A nanobody against the calponin-homology domain of Fimbrin-3

The starting design is a 124-residue nanobody modelled against a calponin-homology domain of Arabidopsis thaliana Fimbrin-3. All structures and outcomes here are computed predictions, with no affinity measurements behind them.

Target: DMTDSEIISWANRKVRIMGRKSQIESFKDKSLSSGLFFLDLLWAVEPRVVNWNLVTKGESDDEKRLNATYIVSVARKLGCSVFLLPEDIVEVNQKMILILTASIMYWSL

Starting binder: QVQLVESGGGLVQAGGSLRLSCAASRRTPVLVAMAWFRQAPGKEREFVAKIKWMRGITTYGDSVKGRFTISRDKGKNTVYLQMDSLKPEDTAVYYCAADYLEAVGLSVKLTDYWGQGTQVTVSS

Here is the predicted structure of the unmutated complex.
């Protein structure tokens, strides 16, 4: 069994090792609503799965929703069985973000 | 909750083939792996084969390598075990198992679920 802090440590290290700068301190981190951390993480575990031309700055509500929708699409393409909605990312639903991050971790192992 | 339904067991002559199936329900969050185990009378349960669900990576027990093949249909949440070149030593109850990732509070947990088993009998 893994705590949220262990999963966060893993995710931050994975992103950093692959040369990206984003990080989070908790699954309540409001910066998660932009979707950029998850796109960095997805790219870090499988670079071929993220097309950066499809990624917005994540600043406006529309931009956040576009990134979140893209994240859900990429996660499903990787074969994750997470029932995730774009709103879970935009609104920073802690439980759904925890399970998404853990699913990505288990995909990469 | 997650329910595992096995099918395909039966009686077969040595040298024959059987295909086992196990369907997992889709009511729980993230399926991570499915596996087959077997237990012959008077023996400990033995690992047969495993498939990592998301990437399809397979692992086999030494006693079945080269004769058995595990595969999956992701759309049906179903795992299969193709058993070829069967020997009397393969006689056992075969169990399907599935590992699910579940969020519990602020942590995640791997929970394993088990089917009731299906009998495979290989006559000499």
């Amino acid at each position: 069994d893994m705590t949220d802090s262990e999963i966060i440590s893993w995710a931050n290290r994975k992103v950093r090792i692959m040369g990206r700068k984003s990080q989070i301190e908790s699954f309540k981190d409001k910066s998660l609503s932009s979707g950029l951390f998850f796109l960095d993480l997805l790219w870090a575990v499988e670079p071929r799965v993220v097309n950066w031309n499809l990624v917005t700055k994540g600043e406006s509500d529309d931009e956040k929703r576009l990134n979140a929708t893209y994240i859900v699409s990429v996660a499903r393409k990787l074969g994750c069985s997470v029932f995730l909605l774009p709103e879970d990312i935009v609104e920073v639903n802690q439980k759904m973000i925890l399970i998404l991050t853990a699913s990505i971790m288990y995909w990469s192992l | 909750q997650v329910q595992l339904v096995e099918s395909g067991g039966g009686l077969v002559q040595a040298g024959g083939s059987l295909r086992l199936s196990c369907a997992a329900s889709r009511r729980t969050p993230v399926l991570v792996a499915m596996a087959w185990f077997r237990q012959a009378p008077g023996k400990e349960r033995e690992f047969v084969a495993k498939i990592k669900w998301m990437r399809g990576i397979t692992t086999y027990g030494d006693s079945v390598k080269g004769r058995f093949t595990i595969s999956r249909d992701k759309g049906k949440n179903t795992v299969y075990l193709q058993m070829d070149s069967l020997k009397p030593e393969d006689t056992a109850v075969y169990y399907c198992a599935a590992d699910y990732l579940e969020a519990v509070g602020l942590s995640v947990k791997l929970t394993d679920y088990w089917g009731q088993g299906t009998q495979v009998t290989v006559s000499s």

Numbering runs sequentially along each chain, without an antibody scheme. In the binder's CDR3, Leu106 and Val108 form backbone hydrogen bonds with target Asp4 and Met2, respectively. Val108 also rests against target Ile7, Leu98 and Ala102, Leu101 against target Ile99, Ala102 and Tyr106, and Ala103 against target Lys95. From CDR2, Met54 and Arg55 meet target Trp107, while Val30 in CDR1 touches target Ser81 and Val82.

The first mutant, L106N with L110K, is predicted to bind better than the start and becomes the current lead. Binder Asn106 keeps the backbone bond to target Asp4, packs against that residue and adds a hydrogen bond to target Gln94. Lys110 touches target Tyr106 as leucine did. An amide plausibly suits the polar surroundings of position 106, though either substitution could contribute.

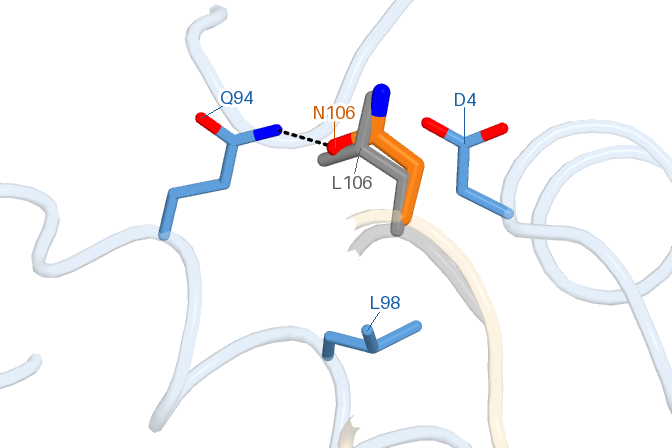
L106N beside target Asp4, Gln94 and Leu98, with the old side chain gray, the new one orange and target residues blue. Each close-up shows one of several predicted models, with close polar atoms joined by dashes; the text goes by what most predictions agree on, which may be fewer bonds.

For P29M with R55F, the computed result is far weaker binding. In the lead, Pro29 only grazes target Ser81, whereas Arg55 lies against target Trp107 and hydrogen-bonds to its backbone. A phenyl ring cannot donate such a bond, but the mutant has no reliable placement to confirm that explanation.

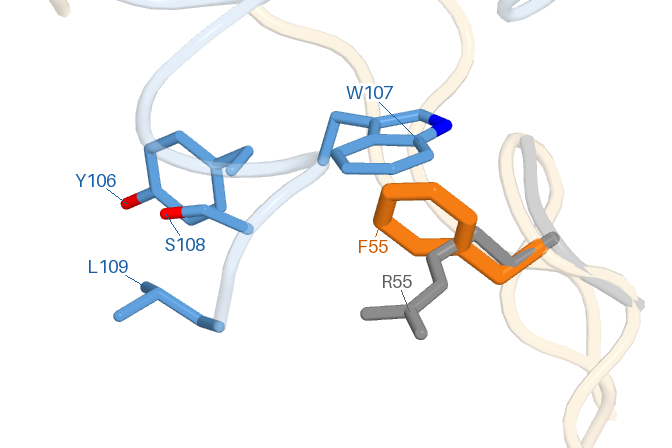
R55F laid onto the earlier design's pose, with target Tyr106, Trp107, Ser108 and Leu109.

M54V with K109R gives a greatly impaired binder in the prediction. Arg109 gains a salt bridge to target Asp1, while Val54 picks up target Leu78 but loses Cys80 and Ser103. The short, branched valine probably cannot span the patch that methionine covers.

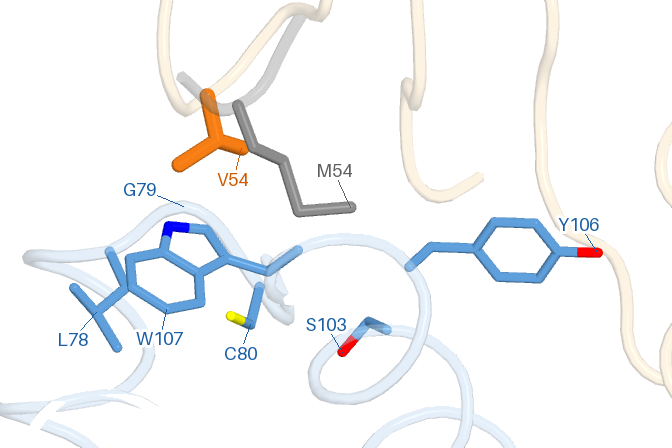
M54V among target Leu78, Gly79, Cys80, Ser103, Tyr106 and Trp107.

Against the current lead, K52V with V108S is predicted to bind far worse. No dependable pose emerges. Binder Lys52 normally hydrogen-bonds to the backbone of target Leu109, and Val108 sits among target Ile7, Leu98, Ile99 and Ala102. Losing that bond could hurt, as could placing a small hydroxyl group in a hydrophobic pocket.

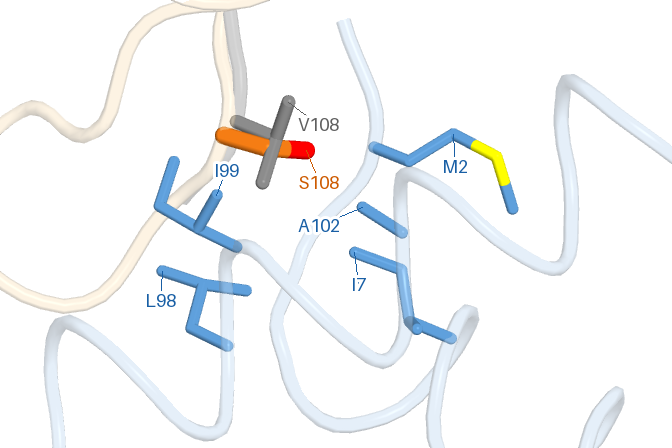
V108S with target Met2, Ile7, Leu98, Ile99 and Ala102.

Weaker binding is computed for E102W with N106V. Binder position 102 only brushes target Ile99 with either side chain. Val106 retains the backbone bond to target Asp4 but gives up the packing there and the bond to target Gln94, which suggests that the asparagine side chain is useful.

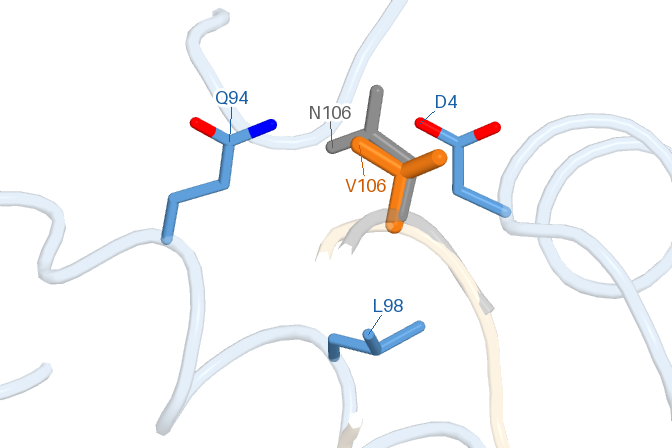
N106V near target Asp4, Gln94 and Leu98.

The modelled verdict on L101P with V108F is a severely impaired binder. Its placement is uncertain, so we can reason only from the lead, where Leu101 touches target Ala102 and Tyr106. Proline may distort CDR3, and phenylalanine may overfill the pocket that holds Val108.

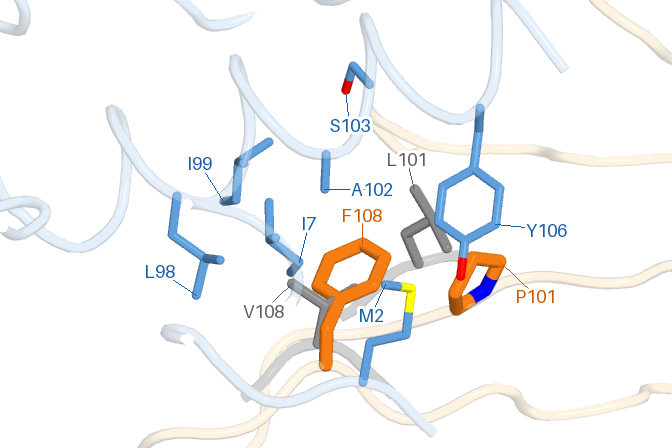
V108F and L101P with target Ile7, Leu98, Ala102 and Tyr106.

L101Y with N106Y is likewise predicted to bind far worse than the lead. Large rings replace both the leucine beside target Ala102 and the asparagine bonded to target Gln94. Crowding is a reasonable guess, although there is no trustworthy pose to inspect.

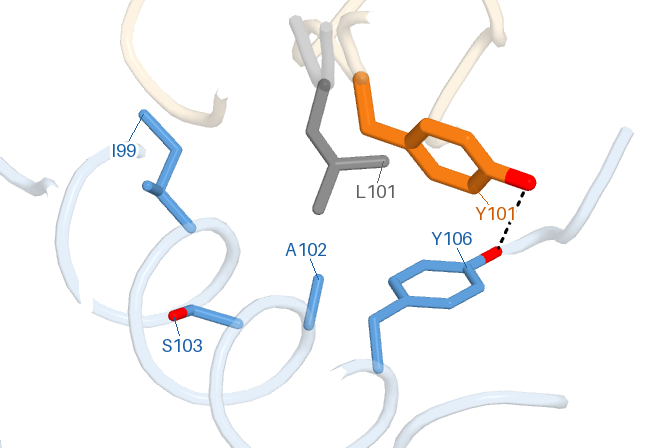
L101Y beside target Ile99, Ala102, Ser103 and Tyr106.

For L101N with V108T, computed binding is far weaker, and the binder cannot be placed reliably. Both substitutions roughly preserve size while adding polarity. The likely cost is burying polar groups against nonpolar target residues such as Leu98 and Ala102.

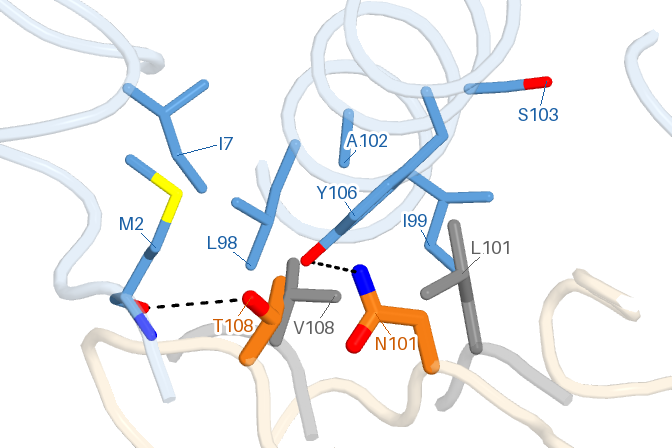
V108T and L101N with target Ile7, Leu98, Ala102 and Tyr106.

V30Y with K110R yields a much poorer predicted binder. Tyr30 trades valine's contact with target Val82 for Ser81 and Ile99, and Arg110 stays on target Tyr106. Elsewhere, binder Pro29 reaches target Phe83, Arg55 bonds to the backbone of target Ser108, and Leu101 replaces Met54 against target Ser103. These contacts do not explain so large a drop.

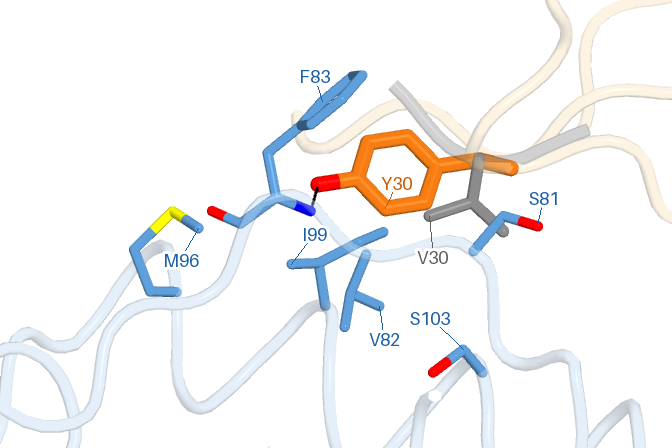
V30Y near target Ser81, Val82, Phe83 and Ile99.

Compared with the lead, L101R with N106P is expected to bind far worse. Arg101 hydrogen-bonds to target Tyr106 but leaves Ala102. Pro106 keeps the backbone bond to target Asp4 but loses the bond to Gln94. Binder Val108 also loses target Ile99 and Ala102, suggesting that CDR3 sits less snugly.

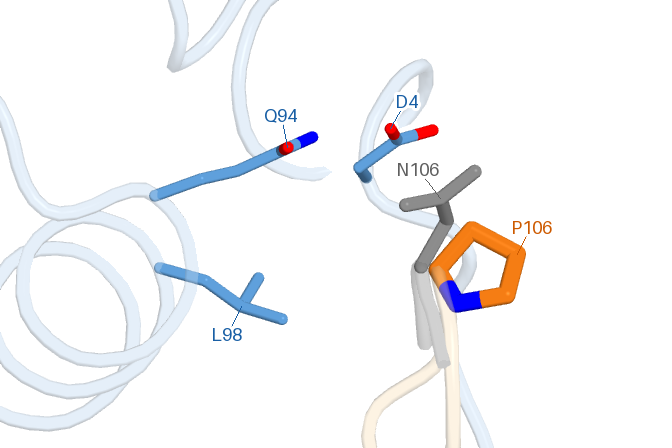
N106P beside target Asp4, Gln94 and Leu98.

The computation for M54S with G105I gives far weaker binding. Ser54 hydrogen-bonds to the backbone of target Gly79 but abandons Cys80, Ser103 and Trp107, probably a poor exchange. Binder Ile105 finds no lasting contact, where glycine had skimmed target Leu98.

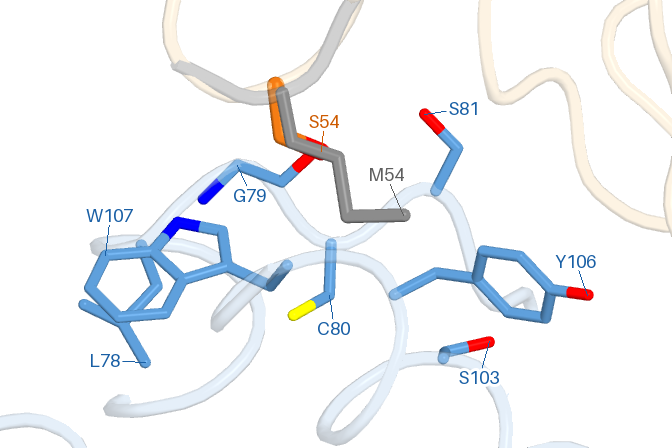
M54S with target Gly79, Cys80, Ser103 and Trp107.

V30F with R55M is modelled as a greatly impaired binder, with no settled pose. Phenylalanine may be too bulky where Val30 meets target Val82, and methionine lacks the hydrogen-bond donors that Arg55 offers target Trp107. The two effects cannot be separated.

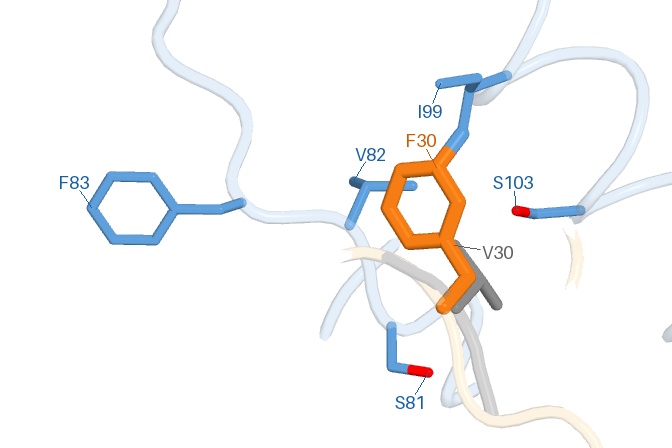
V30F near target Ser81, Val82, Phe83 and Ile99.

P29Y with V108L is predicted to bind far worse than the lead. Again the placement is unreliable. Leucine remains hydrophobic, so its different shape may fit poorly between target Ile7 and Leu98, but replacing the rigid binder proline near target Ser81 could also be responsible.

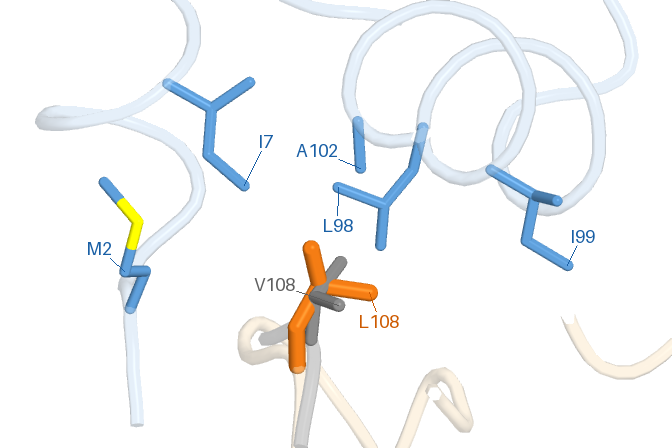
V108L with target Met2, Ile7, Leu98, Ile99 and Ala102.

Far weaker binding is also computed for L101M with A103F. Flexible methionine replaces the leucine on target Ala102 and Tyr106, and a large ring replaces the methyl group beside target Lys95. The ring may not fit, though without a credible pose this remains conjecture.

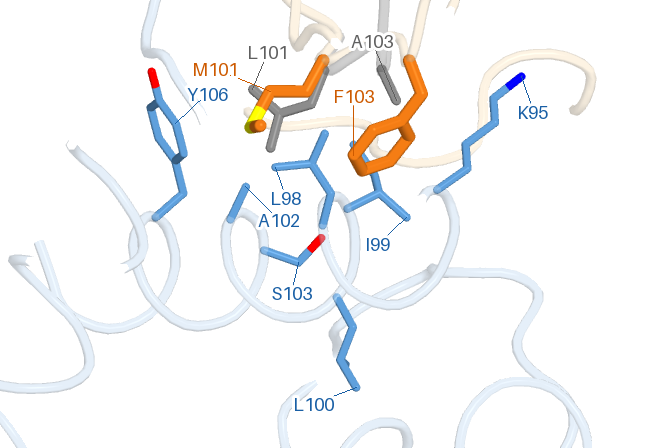
A103F and L101M laid onto the earlier design's pose, with target Lys95, Ile99, Ala102 and Tyr106.

M54F with A103V gives an improved binder in the prediction and becomes the current lead, retaining L106N and L110K. Phe54 keeps methionine's contacts with target Gly79, Cys80, Ser103 and Trp107 and adds Tyr106. Val103 shifts from target Lys95 onto Leu98 and Ile99. Binder Val32 gains target Tyr106 and Arg55 bonds to the backbone of target Ser108, while Val108 loses target Ile99. An aromatic ring among aromatics and a modestly larger aliphatic group could both improve packing.

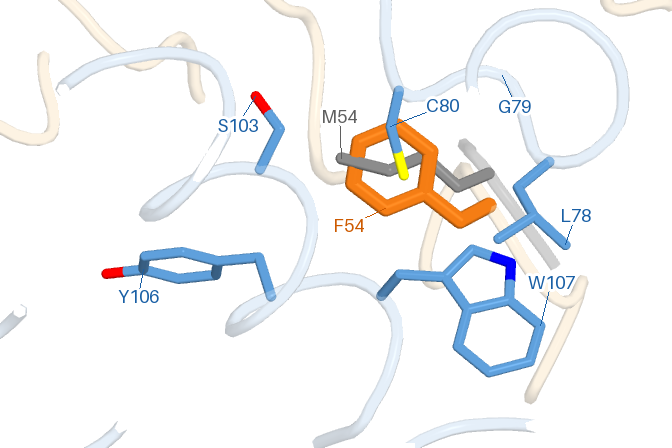
M54F among target Gly79, Cys80, Ser103, Tyr106 and Trp107.

Against this new lead, F54Y with L101V is predicted to bind far worse. Tyr54 gains a hydrogen bond to the backbone of target Gly79 but loses Ser103, and the shorter Val101 no longer reaches target Ala102. Binder Arg55 loses its bond to target Trp107, and Lys110 leaves target Tyr106. The new bond apparently cannot offset these losses.

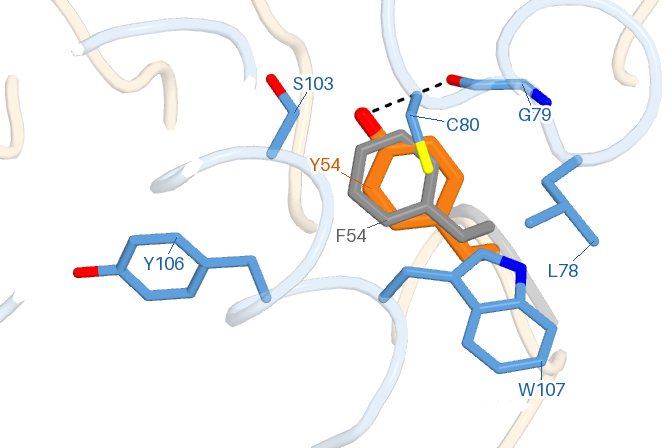
F54Y with target Gly79, Cys80, Ser103, Tyr106 and Trp107.

For K109R with D112S, computed binding is tighter, and both substitutions join the current lead. Arg109 adds a salt bridge to lysine's packing against target Asp1. Binder position 112 has no persistent target contact before or after, though removing its charge could matter indirectly. The same bridge appeared alongside M54V, which points toward valine as that mutant's problem.

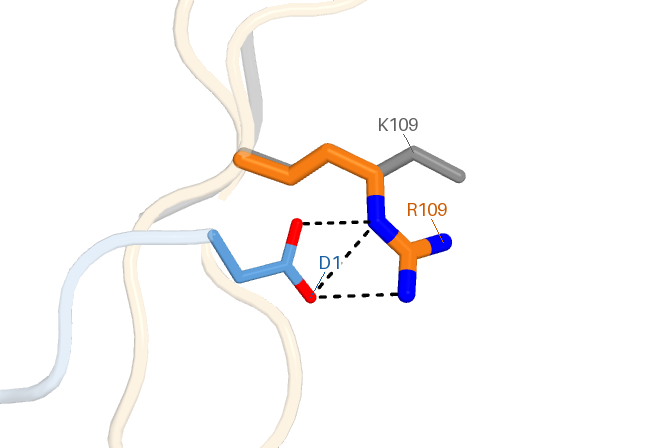
K109R beside target Asp1.

V32I with V108I is modelled as a roughly equivalent binder, so the lead stays unchanged. Ile32 remains on target Tyr106, although binder Lys110 loses it. Ile108 preserves valine's contacts and adds target Ile99. The pocket seems to tolerate a hydrophobic side chain that, like valine, branches at its beta carbon.

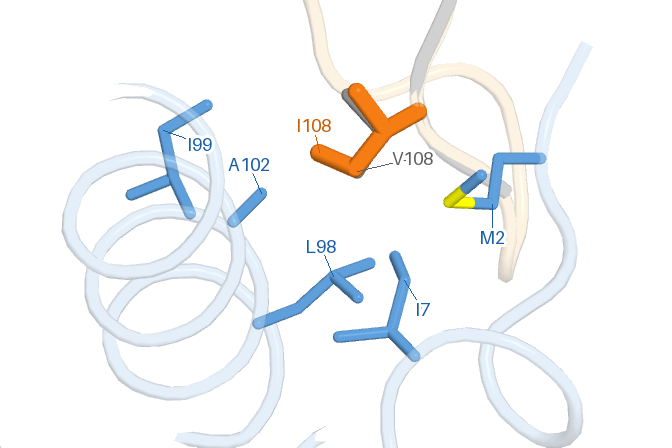
V108I with target Met2, Ile7, Leu98, Ile99 and Ala102.

V32I with F54S is predicted to bind worse than the lead. Ile32 again touches target Tyr106. Ser54 bonds to the backbone of target Gly79 but gives up Cys80, Ser103, Tyr106 and Trp107. Since V32I appeared tolerated in the previous mutant, lost packing at position 54 is the likelier cause.

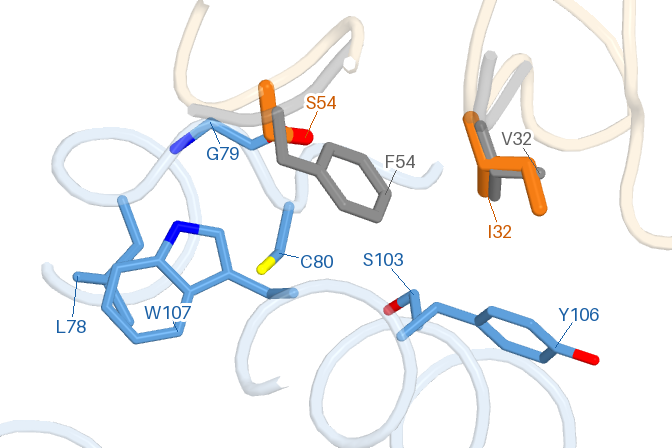
F54S and V32I with target Gly79, Cys80, Ser103, Tyr106 and Trp107.

The best design overall carries M54F, A103V, L106N, K109R, L110K and D112S, and is predicted to bind far better than the start, with a confidently modelled interface.

Final binder: QVQLVESGGGLVQAGGSLRLSCAASRRTPVLVAMAWFRQAPGKEREFVAKIKWFRGITTYGDSVKGRFTISRDKGKNTVYLQMDSLKPEDTAVYYCAADYLEVVGNSVRKTSYWGQGTQVTVSS

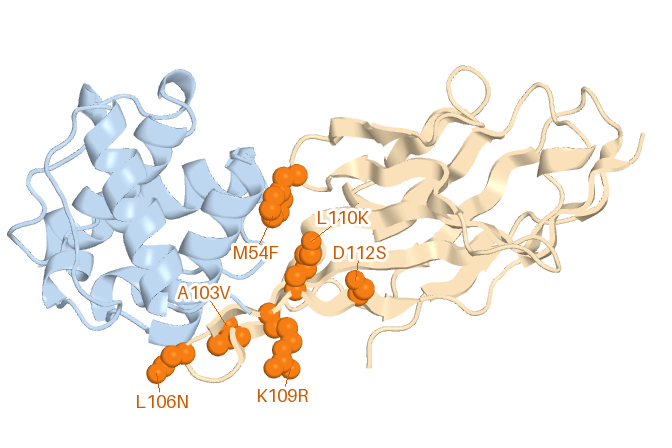
The whole final complex, with the target pale blue, the binder pale orange and side chains that differ from the start as orange spheres.

For this target, the predictions favor close hydrophobic packing bordered by polar contacts, although substitutions came in pairs and individual preferences are inferred. In the binder's CDR3, they favor valine or isoleucine at 108 against target Ile7, Leu98 and Ala102, leucine at 101 against target Ala102 and Tyr106, and a compact valine at 103. In CDR2, they favor phenylalanine at 54, spanning the patch between target Gly79 and Trp107.

Around that core, the favored binder keeps its backbone bonds to target Met2 and Asp4, uses Arg109 to pair with target Asp1, and directs Lys52 and Arg55 toward the target's C-terminal backbone. Asparagine is favored at binder position 106, though its bond to target Gln94 is not evident in the final model. The predictions argue against polar or aromatic replacements at binder positions 101 and 108, short side chains at 54, large rings at 30, new prolines in CDR3, and trading broad packing for an isolated hydrogen bond.